Designing a minibinder against a HEPN domain protein

The target is a MAE-28990/MAE-18760-like HEPN domain-containing protein, possibly a single domain of it. The site combines an exposed helix face, the long loop that follows it and the start of the next helix. The binder has 76 residues and three helices. All structures and outcomes here are predicted, not measured.

Target: MEEMTSKILFQERMQDINEYFSFIQLLINKKPSLVYKENTSDAPIQQPIDIDMTHILKANAFIILYNLIEATISNAIEDIHNVLMSNESLCADTVNENLTRVAFHSLQSPNGKIDFSQGNIAKVIFKEWLNAHKKLIQSNKNPLFSGNVDARKIREVAEKYGFSADTDSEITRNGCNLLPIKKARNDLAHGSESFRNKGRDTSIDTLTEMKDEVFHYLNCILENIQTYLDTQAYLRAAG

Starting binder: MEFSEKDFDAFIKIFKDPDKRKEFEKYVKEYVEIKQKMRELKKENGELNEKSKKQYQSYKREANRILRRMKKLDEQ

Structure prediction before any mutation:
């Protein structure tokens, strides 16, 4: 089976985040200065980096980690939808019970776009749910999230599609760090917490532990979704 | 092929509880009857006049109410 696009993007994002953390570590450990020239013929200017910049950069780690979480899960769900959309034989009675329930809850009043007069609701409503999701994504709207992704939300989404949310709890702590990352991002975004104060109050070691746990947690979820696609777990079980 | 109760057969498996399944089938019957009445309003006029338009909207509201009750059965 082809590797999921979301796994490739996740690897690229992890590389960027590791470079970001390495830069912050360099600032803390070596306390470098900026060196530049105003003109090519001038002597170099050496400017120390303010400790407040380091605090602001550490606070931004919460924003960057939250973006990783939401983007990775959103990309993985799109990988699922691409597979579902490519299989024209799928309908509400051939998919797993989780997706049958999703299709059922997508039923709308007669003034919706669905023409029930032709019958075959099972085929129509599942395809309409897929199309509605696609429309929202094309409008830069996320039908599953509203800036509130944590491990609880991921378990809810997993139940909706029927993929496993189980992870290696000894390493991932079942994604418990996703919640404080979400809260910090919300506090910083809404202005109830300053970047400078948040960064001052958070050690780079704590942030690194959060990063590593989030990386492992998201990797587990991506592998679960890869397995879901490889085994066609979106189909109704025989029997 | 006309809209019928059979169009909801795909969803019957959602309801594992026999009492909920029976109640779902009751709501399906009510929904199909209302959809039939809505179709008959258009057939008589070719189009909807003002009187038929009000009746059509009343049936539409009732159909929506029944769909919500069906969904609520699954949420219980």
């Amino acid at each position: 089976m082809e590797e999921m696009t979301s796994k490739i993007l996740f690897q690229e994002r992890m590389q960027d985040i590791n470079e970001y953390f390495s830069f912050i570590q360099l600032l803390i450990n070596k306390k470098p200065s900026l060196v530049y020239k105003e003109n090519t013929s001038d002597a170099p200017i050496q400017q120390p980096i303010d400790i407040d910049m380091t605090h602001i950069l550490k606070a931004n780690a919460f924003i960057i980690l939250y973006n990783l979480i939401e983007a990775t899960i959103s990309n993985a769900i799109e990988d699922i939808h691409n597979v579902l959309m490519s299989n024209e034989s799928l309908c509400a009675d051939t998919v797993n019970e989780n997706l049958t329930r999703v299709a059922f809850h997508s039923l709308q009043s007669p003034n919706g776009k669905i023409d029930f007069s032709q019958g075959n609701i099972a085929k129509v409503i599942f395809k309409e749910w897929l199309n509605a999701h696609k429309k929202l994504i094309q409008s830069n709207k996320n039908p599953l999230f509203s800036g509130n992704v944590d491990a609880r939300k991921i378990r809810e989404v997993a139940e909706k599609y029927g993929f496993s949310a189980d992870t290696d709890s000894e390493i991932t702590r079942n994604g418990c760090n996703l919640l404080p990352i979400k809260k910090a991002r919300n506090d910083l975004a809404h202005g109830s917490e300053s970047f400078r104060n948040k960064g001052r109050d958070t050690s780079i070691d704590t942030l690194t532990e959060m990063k590593d746990e989030v990386f492992h947690y998201l990797n587990c979820i991506l592998e679960n979704i890869q397995t879901y696609l490889d085994t066609q777990a979106y189909l109704r079980a025989a029997g | 092929m006309e809209f019928s109760e059979k169009d909801f057969d795909a969803f019957i498996k959602i309801f594992k509880d026999p009492d909920k399944r029976k109640e779902f089938e009751k709501y399906v019957k009510e929904y199909v009857e209302i959809k039939q009445k809505m179709r008959e309003l258009k057939k008589e006029n070719g189009e909807l006049n003002e009187k038929s338009k009000k009746q059509y909207q009343s049936y539409k509201r009732e159909a929506n109410r029944i769909l919500r009750r069906m969904k609520k059965l699954d949420e219980q």

Each mutant is made from, and compared with, the best binder so far, called the template.

The first mutation is Y31→L in binder helix 2, where tyrosine only grazes target F116. Its predicted effect on target engagement is neutral, and the template stays. Leucine grazes F116 too, so little seems to depend on the tyrosine ring here.

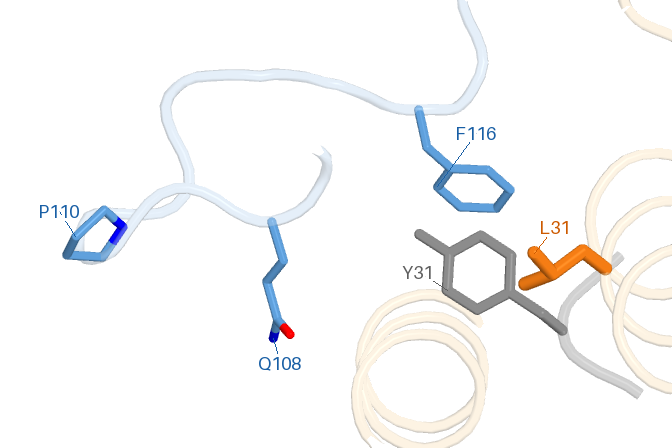
Y31→L near target Q108, P110 and F116, with the old side chain gray, the new one orange and target residues blue. The close-ups each come from a single predicted structure, whose polar contacts are dashed; only those that persist from model to model count as bonds in the text.

F11→W and I14→M both alter helix 1. F11 lies against target A92, T100, A103, F104, I121 and I125, and I14 against T100, R101 and F104. This mutant is likely to bind about as well as the template and is not kept. The pose shifts, with W11 on target F104 and H105 and M14 on E97, T100 and R101. New contacts from binder F8 and Y31 may offset those lost.

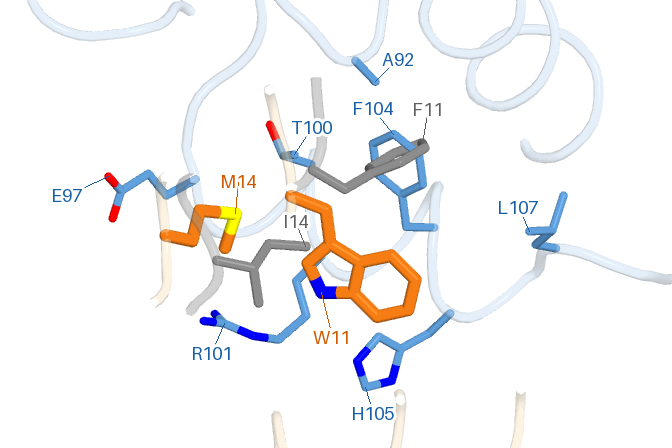
F11→W and I14→M with target T100, R101, F104 and H105.

M1→S changes a terminal residue that brushes target S117 to G119, while I14→L revisits the contact with T100, R101 and F104. For predicted binding the pair is beneficial, and it becomes the template. S1 remains peripheral, whereas L14 keeps its partners and adds target E97. Leucine may fit this helix face better, though neither mutation is tested alone.

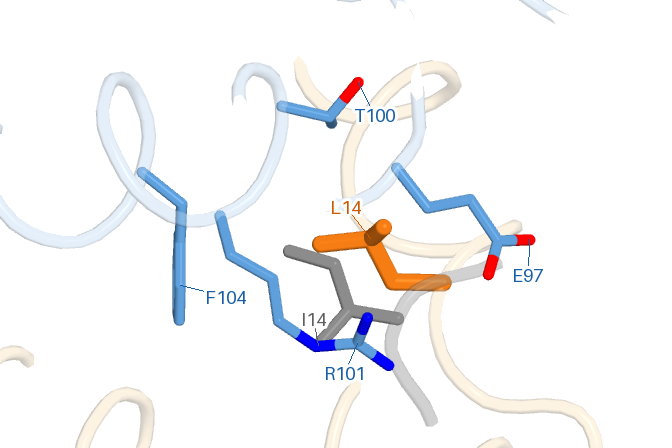
I14→L with target E97, T100, R101 and F104.

F3→V replaces a ring in the binder's N-terminal loop that rests on target F116 and I121. With it, modelled binding appears enhanced, and V3 is carried forward. Valine touches F116 and S117, and binder D7 regains a hydrogen bond to the target N120 backbone that the previous step lost. The smaller side chain probably lets the two loops settle together.

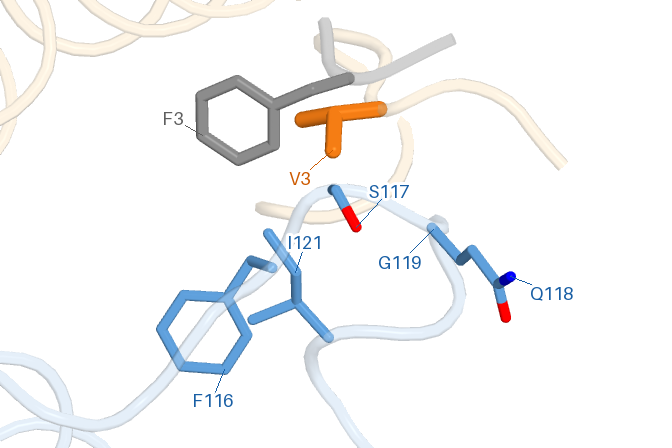
F3→V with target F116, S117 and I121.

V3→F restores the ring where valine meets target F116 and S117, and L14→M replaces the leucine on E97, T100, R101 and F104. Predicted engagement is greatly reduced. F3 returns to target I121, M14 loses E97, and binder F15 leaves target F104. Undoing the valine plausibly explains part of the drop, but methionine's share is unclear.

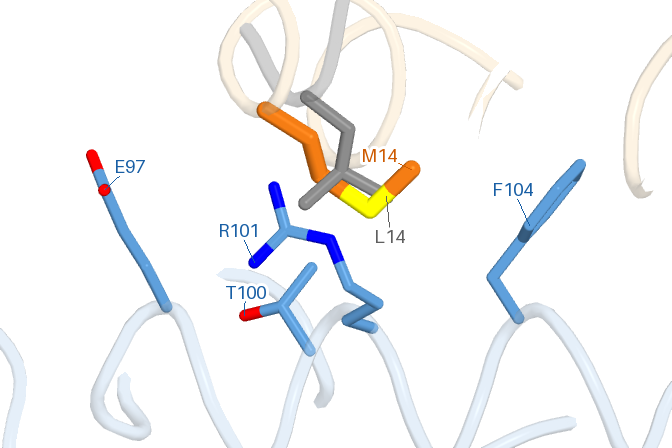
L14→M with target E97, T100, R101 and F104.

F11→L shrinks the ring lying on target A92, T100, A103, F104 and L107. D74→L, in helix 3, replaces an aspartate that forms a salt bridge with target R101 and a hydrogen bond with H105. The mutant is expected to bind far more weakly than the template. No reliable pose emerges, and either the lost aromatic packing or the lost polar bonds could be responsible.

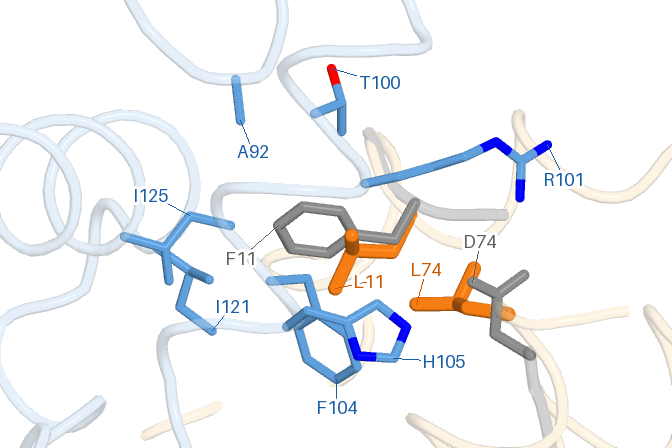
F11→L and D74→L with target T100, R101, F104 and H105.

A10→V enlarges a helix 1 residue touching target A92 and D93, and K35→L replaces a helix 2 lysine that skims F116 and S117. The pair benefits predicted binding and joins the template. V10 keeps the same partners, while L35 packs against target P110 and F116, a nonpolar patch that should suit leucine. Binder V3 also gains a backbone hydrogen bond with target S117. The credit cannot be divided between the mutations.

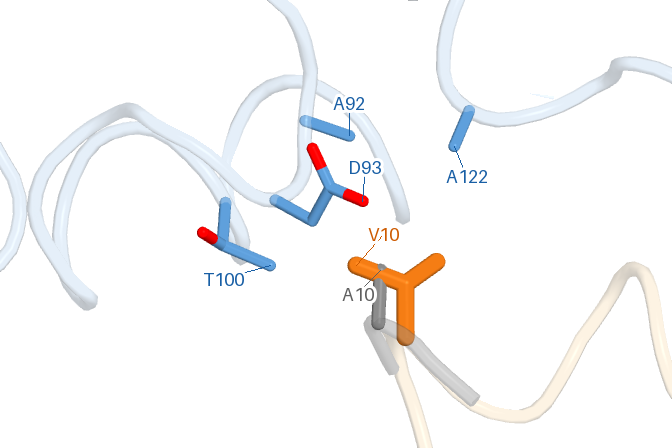
A10→V with target A92, D93, T100 and A122.

F24→L alters a helix 2 contact with target F104, and L67→K a helix 3 contact with L107 and Q108. In their presence, modelled binding appears diminished. The binder adopts another pose in which neither residue holds the target. A smaller side chain by F104 and a charge by L107 could each weaken the hydrophobic interface.

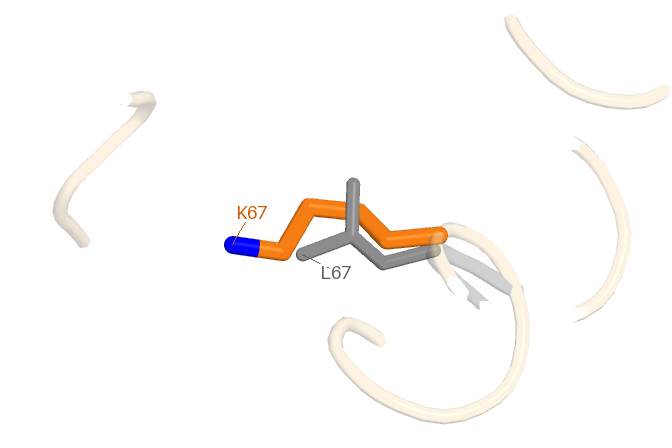
L67→K, with the old binder laid onto the new pose and no target residue near enough to draw.

F8→N replaces a helix 1 ring that sits on target I121. Predicted engagement falls sharply. Asparagine makes no lasting contact, the pose shifts, and binder S1 and V3 lose their backbone hydrogen bonds to target G119 and S117. F8 seems to steady the N-terminal segment in a way a small polar residue cannot.

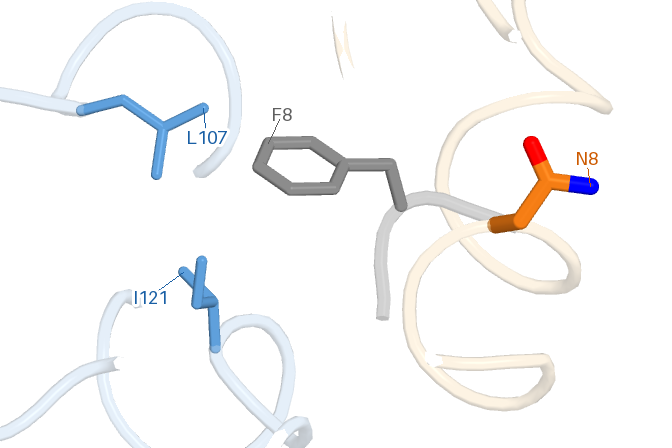
F8→N with target L107 and I121.

F15→Y adds a hydroxyl to a binder loop residue resting on target F104, and Y31→W enlarges one at the fringe of Q108 and F116. This mutant is likely to bind much less tightly than the template. W31 reaches target L107, but Y15 scarcely meets F104, and binder L14 loses it. The added bulk may disturb packing around that ring.

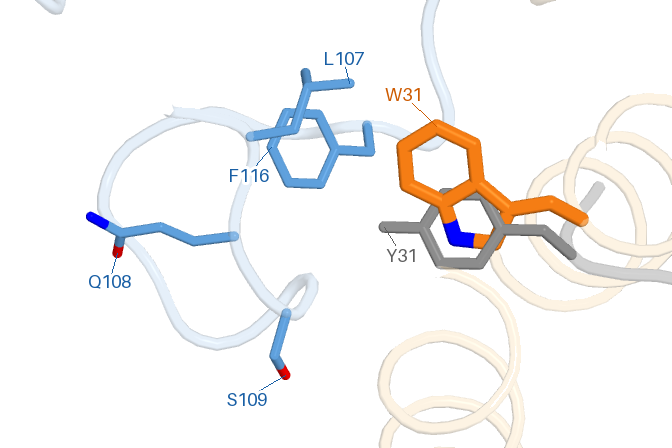
Y31→W with target L107, Q108, S109 and F116.

K71→P replaces a helix 3 lysine that lies along target H105 and L107 and hydrogen-bonds to their backbone. For predicted binding, this is strongly detrimental. P71 keeps only a backbone hydrogen bond to target Q108, and the shifted pose loses the N-terminal backbone bonds. Proline lacks lysine's reach and amine, and may also distort the helix.

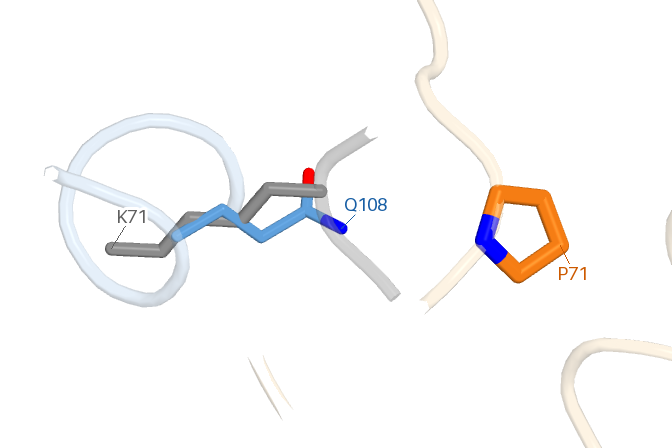
K71→P near target Q108, with the old binder laid onto the new pose.

L14→K puts a charge where leucine covers target E97, T100, R101 and F104, while Y56→Q changes a helix 3 residue that just reaches P110. Modelled binding appears greatly diminished. The pose changes, and neither new residue makes a stable contact. Lysine beside target R101 and F104 is the likelier cause, though it is not isolated.

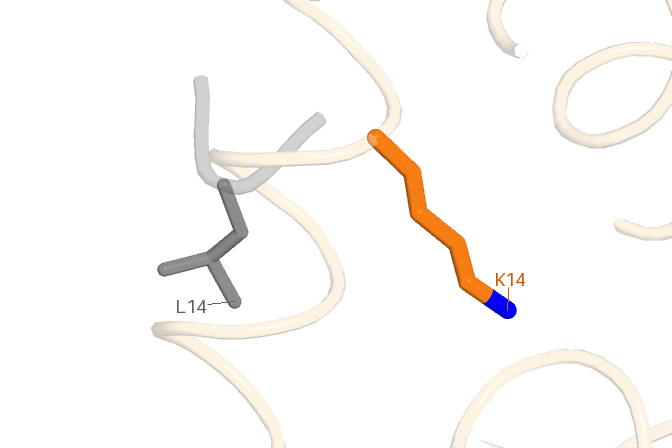
L14→K, with the old binder laid onto the new pose and no target residue near enough to draw.

K71→S shortens the side chain that holds the backbone of target H105 and L107. Predicted engagement is reduced. Serine hydrogen-bonds to H105 and Q108 but gives up the packing, and binder L35 and R39 lose target P110 and S117. Short polar contacts apparently cannot replace lysine's long chain and charged tip.

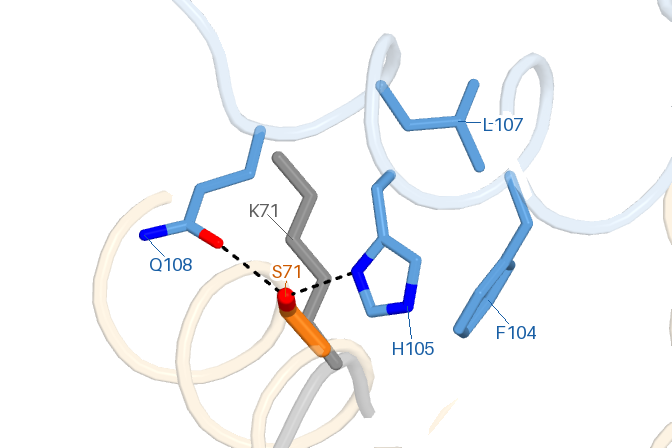
K71→S with target F104, H105, L107 and Q108.

F8→H and F11→Y make two rings more polar, the first on target I121 and the second on A92, T100, A103 and F104. The mutant is expected to bind far less well than the template. The model finds no dependable pose, perhaps because polar groups are costly to bury on this surface.

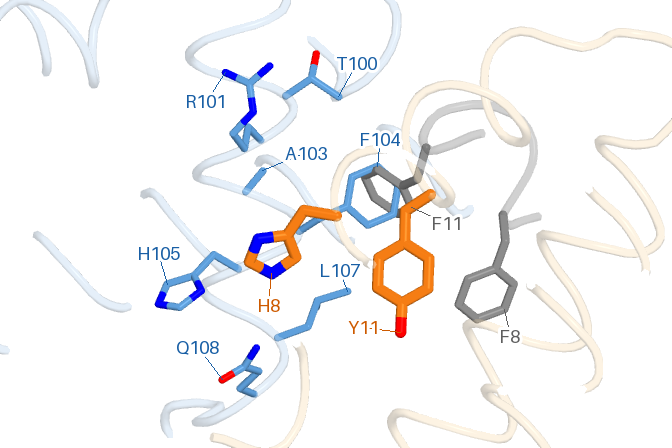
F8→H and F11→Y with target T100, A103, F104 and L107.

D7→E lengthens the helix 1 aspartate that touches target G119 and I121 and bonds to the N120 backbone. It comes with F15→Y, at the contact with target F104. The combination is very detrimental to predicted binding. In a different pose, E7 has no firm partner, while Y15 spreads over target A92, D93, T100 and F104 and hydrogen-bonds to D93. Those gains may come at the expense of the original fit.

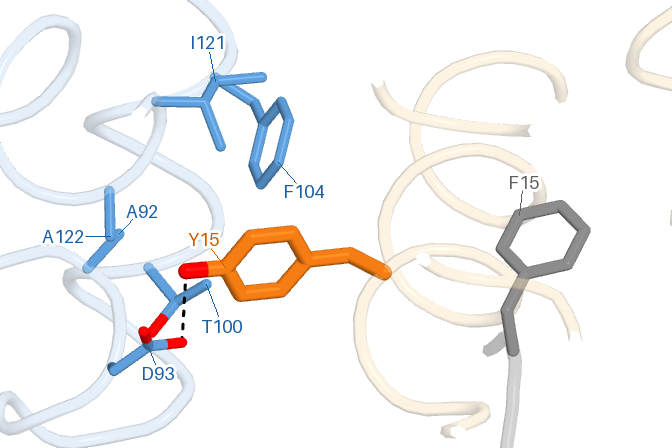
F15→Y with target A92, D93, T100 and F104, the old binder laid onto the new pose.

E2→L changes a residue at the edge of target S117 to G119, and F24→I removes a ring from target F104. With both present, modelled binding appears much weaker. The binder docks differently, L2 grazing target Q108 and I24 making no consistent contact. As with F24→L, losing the ring is a plausible but unproven cause.

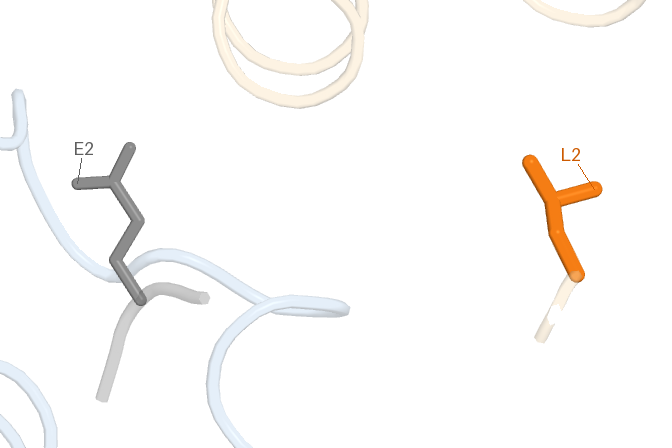
E2→L, with the old binder laid onto the new pose and no target residue near enough to draw.

F11→Y, on target A92, T100, A103 and F104, is now paired with K71→Y, on H105 and L107. Predicted engagement drops steeply. Yet Y11 adds a hydrogen bond to the target A122 backbone, and Y71 bonds to the backbone of F104, H105, L107 and Q108. These local contacts do not explain the drop, though binder V3 and D7 lose their bonds to the target loop.

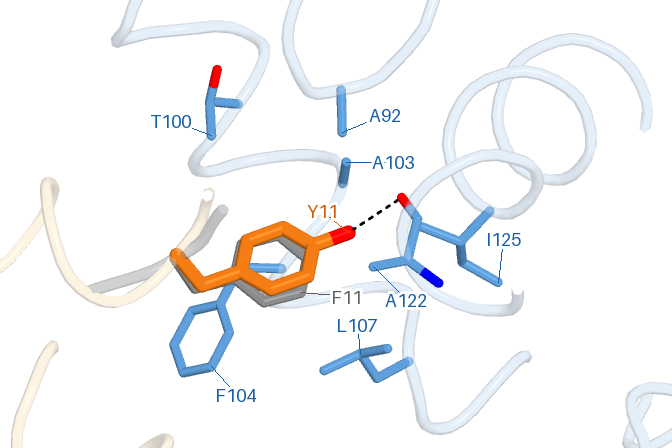
F11→Y with target A92, T100, A103, F104 and A122.

K60→L replaces a helix 3 lysine that lightly touches target S109. It is likely to bind about as well as the template, which is unchanged. L60 packs against target N111 and binder Y31 gains a hydrogen bond to S109, but these peripheral contacts seem to add little.

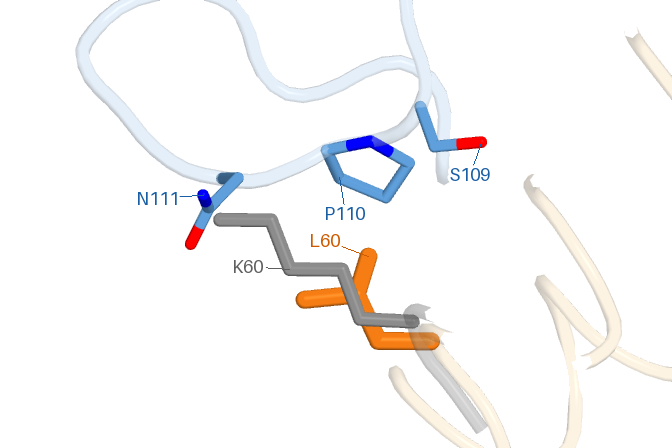
K60→L with target S109, P110 and N111.

The best design carries M1→S, F3→V, A10→V, I14→L and K35→L. It is predicted to bind far better than the starting binder, with a confidently modelled interface.

Final binder: SEVSEKDFDVFIKLFKDPDKRKEFEKYVKEYVEILQKMRELKKENGELNEKSKKQYQSYKREANRILRRMKKLDEQ

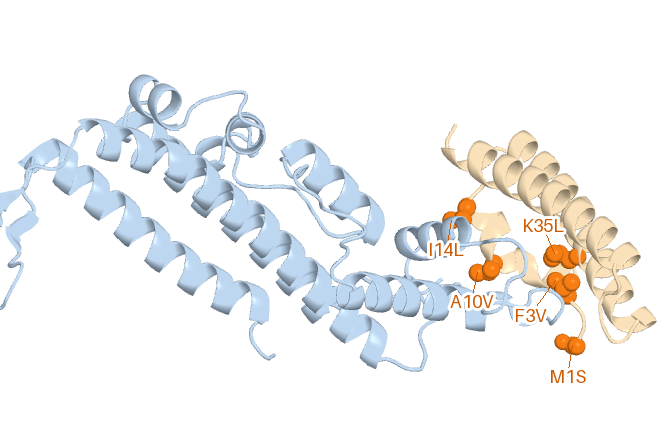
The final complex, with the target pale blue, the binder pale orange and side chains that differ from the start as orange spheres.

The predictions favor a hydrophobic cluster around target F104, built from binder F11, L14, F15, F24 and M70, with F8 on target I121 and L67 on L107. Along the target loop, they favor a compact valine at binder position 3 and hydrogen bonds from binder S1, V3 and D7 to the target backbone. Binder L35 covers target P110 and F116, and V10 meets A92 and D93. At the rim, the favored design keeps binder K71 on the backbone of target H105 and L107, D74 on R101 and H105, and K16 on E97.

The predictions argue against polar or charged replacements in the hydrophobic cluster, proline or serine at binder position 71, and new contacts that cost the bonds to the target loop. Only binder positions 3, 8 and 71 show a clear effect from a single mutation, so the other preferences are less certain. Leucine at 31 or 60 makes little predicted difference.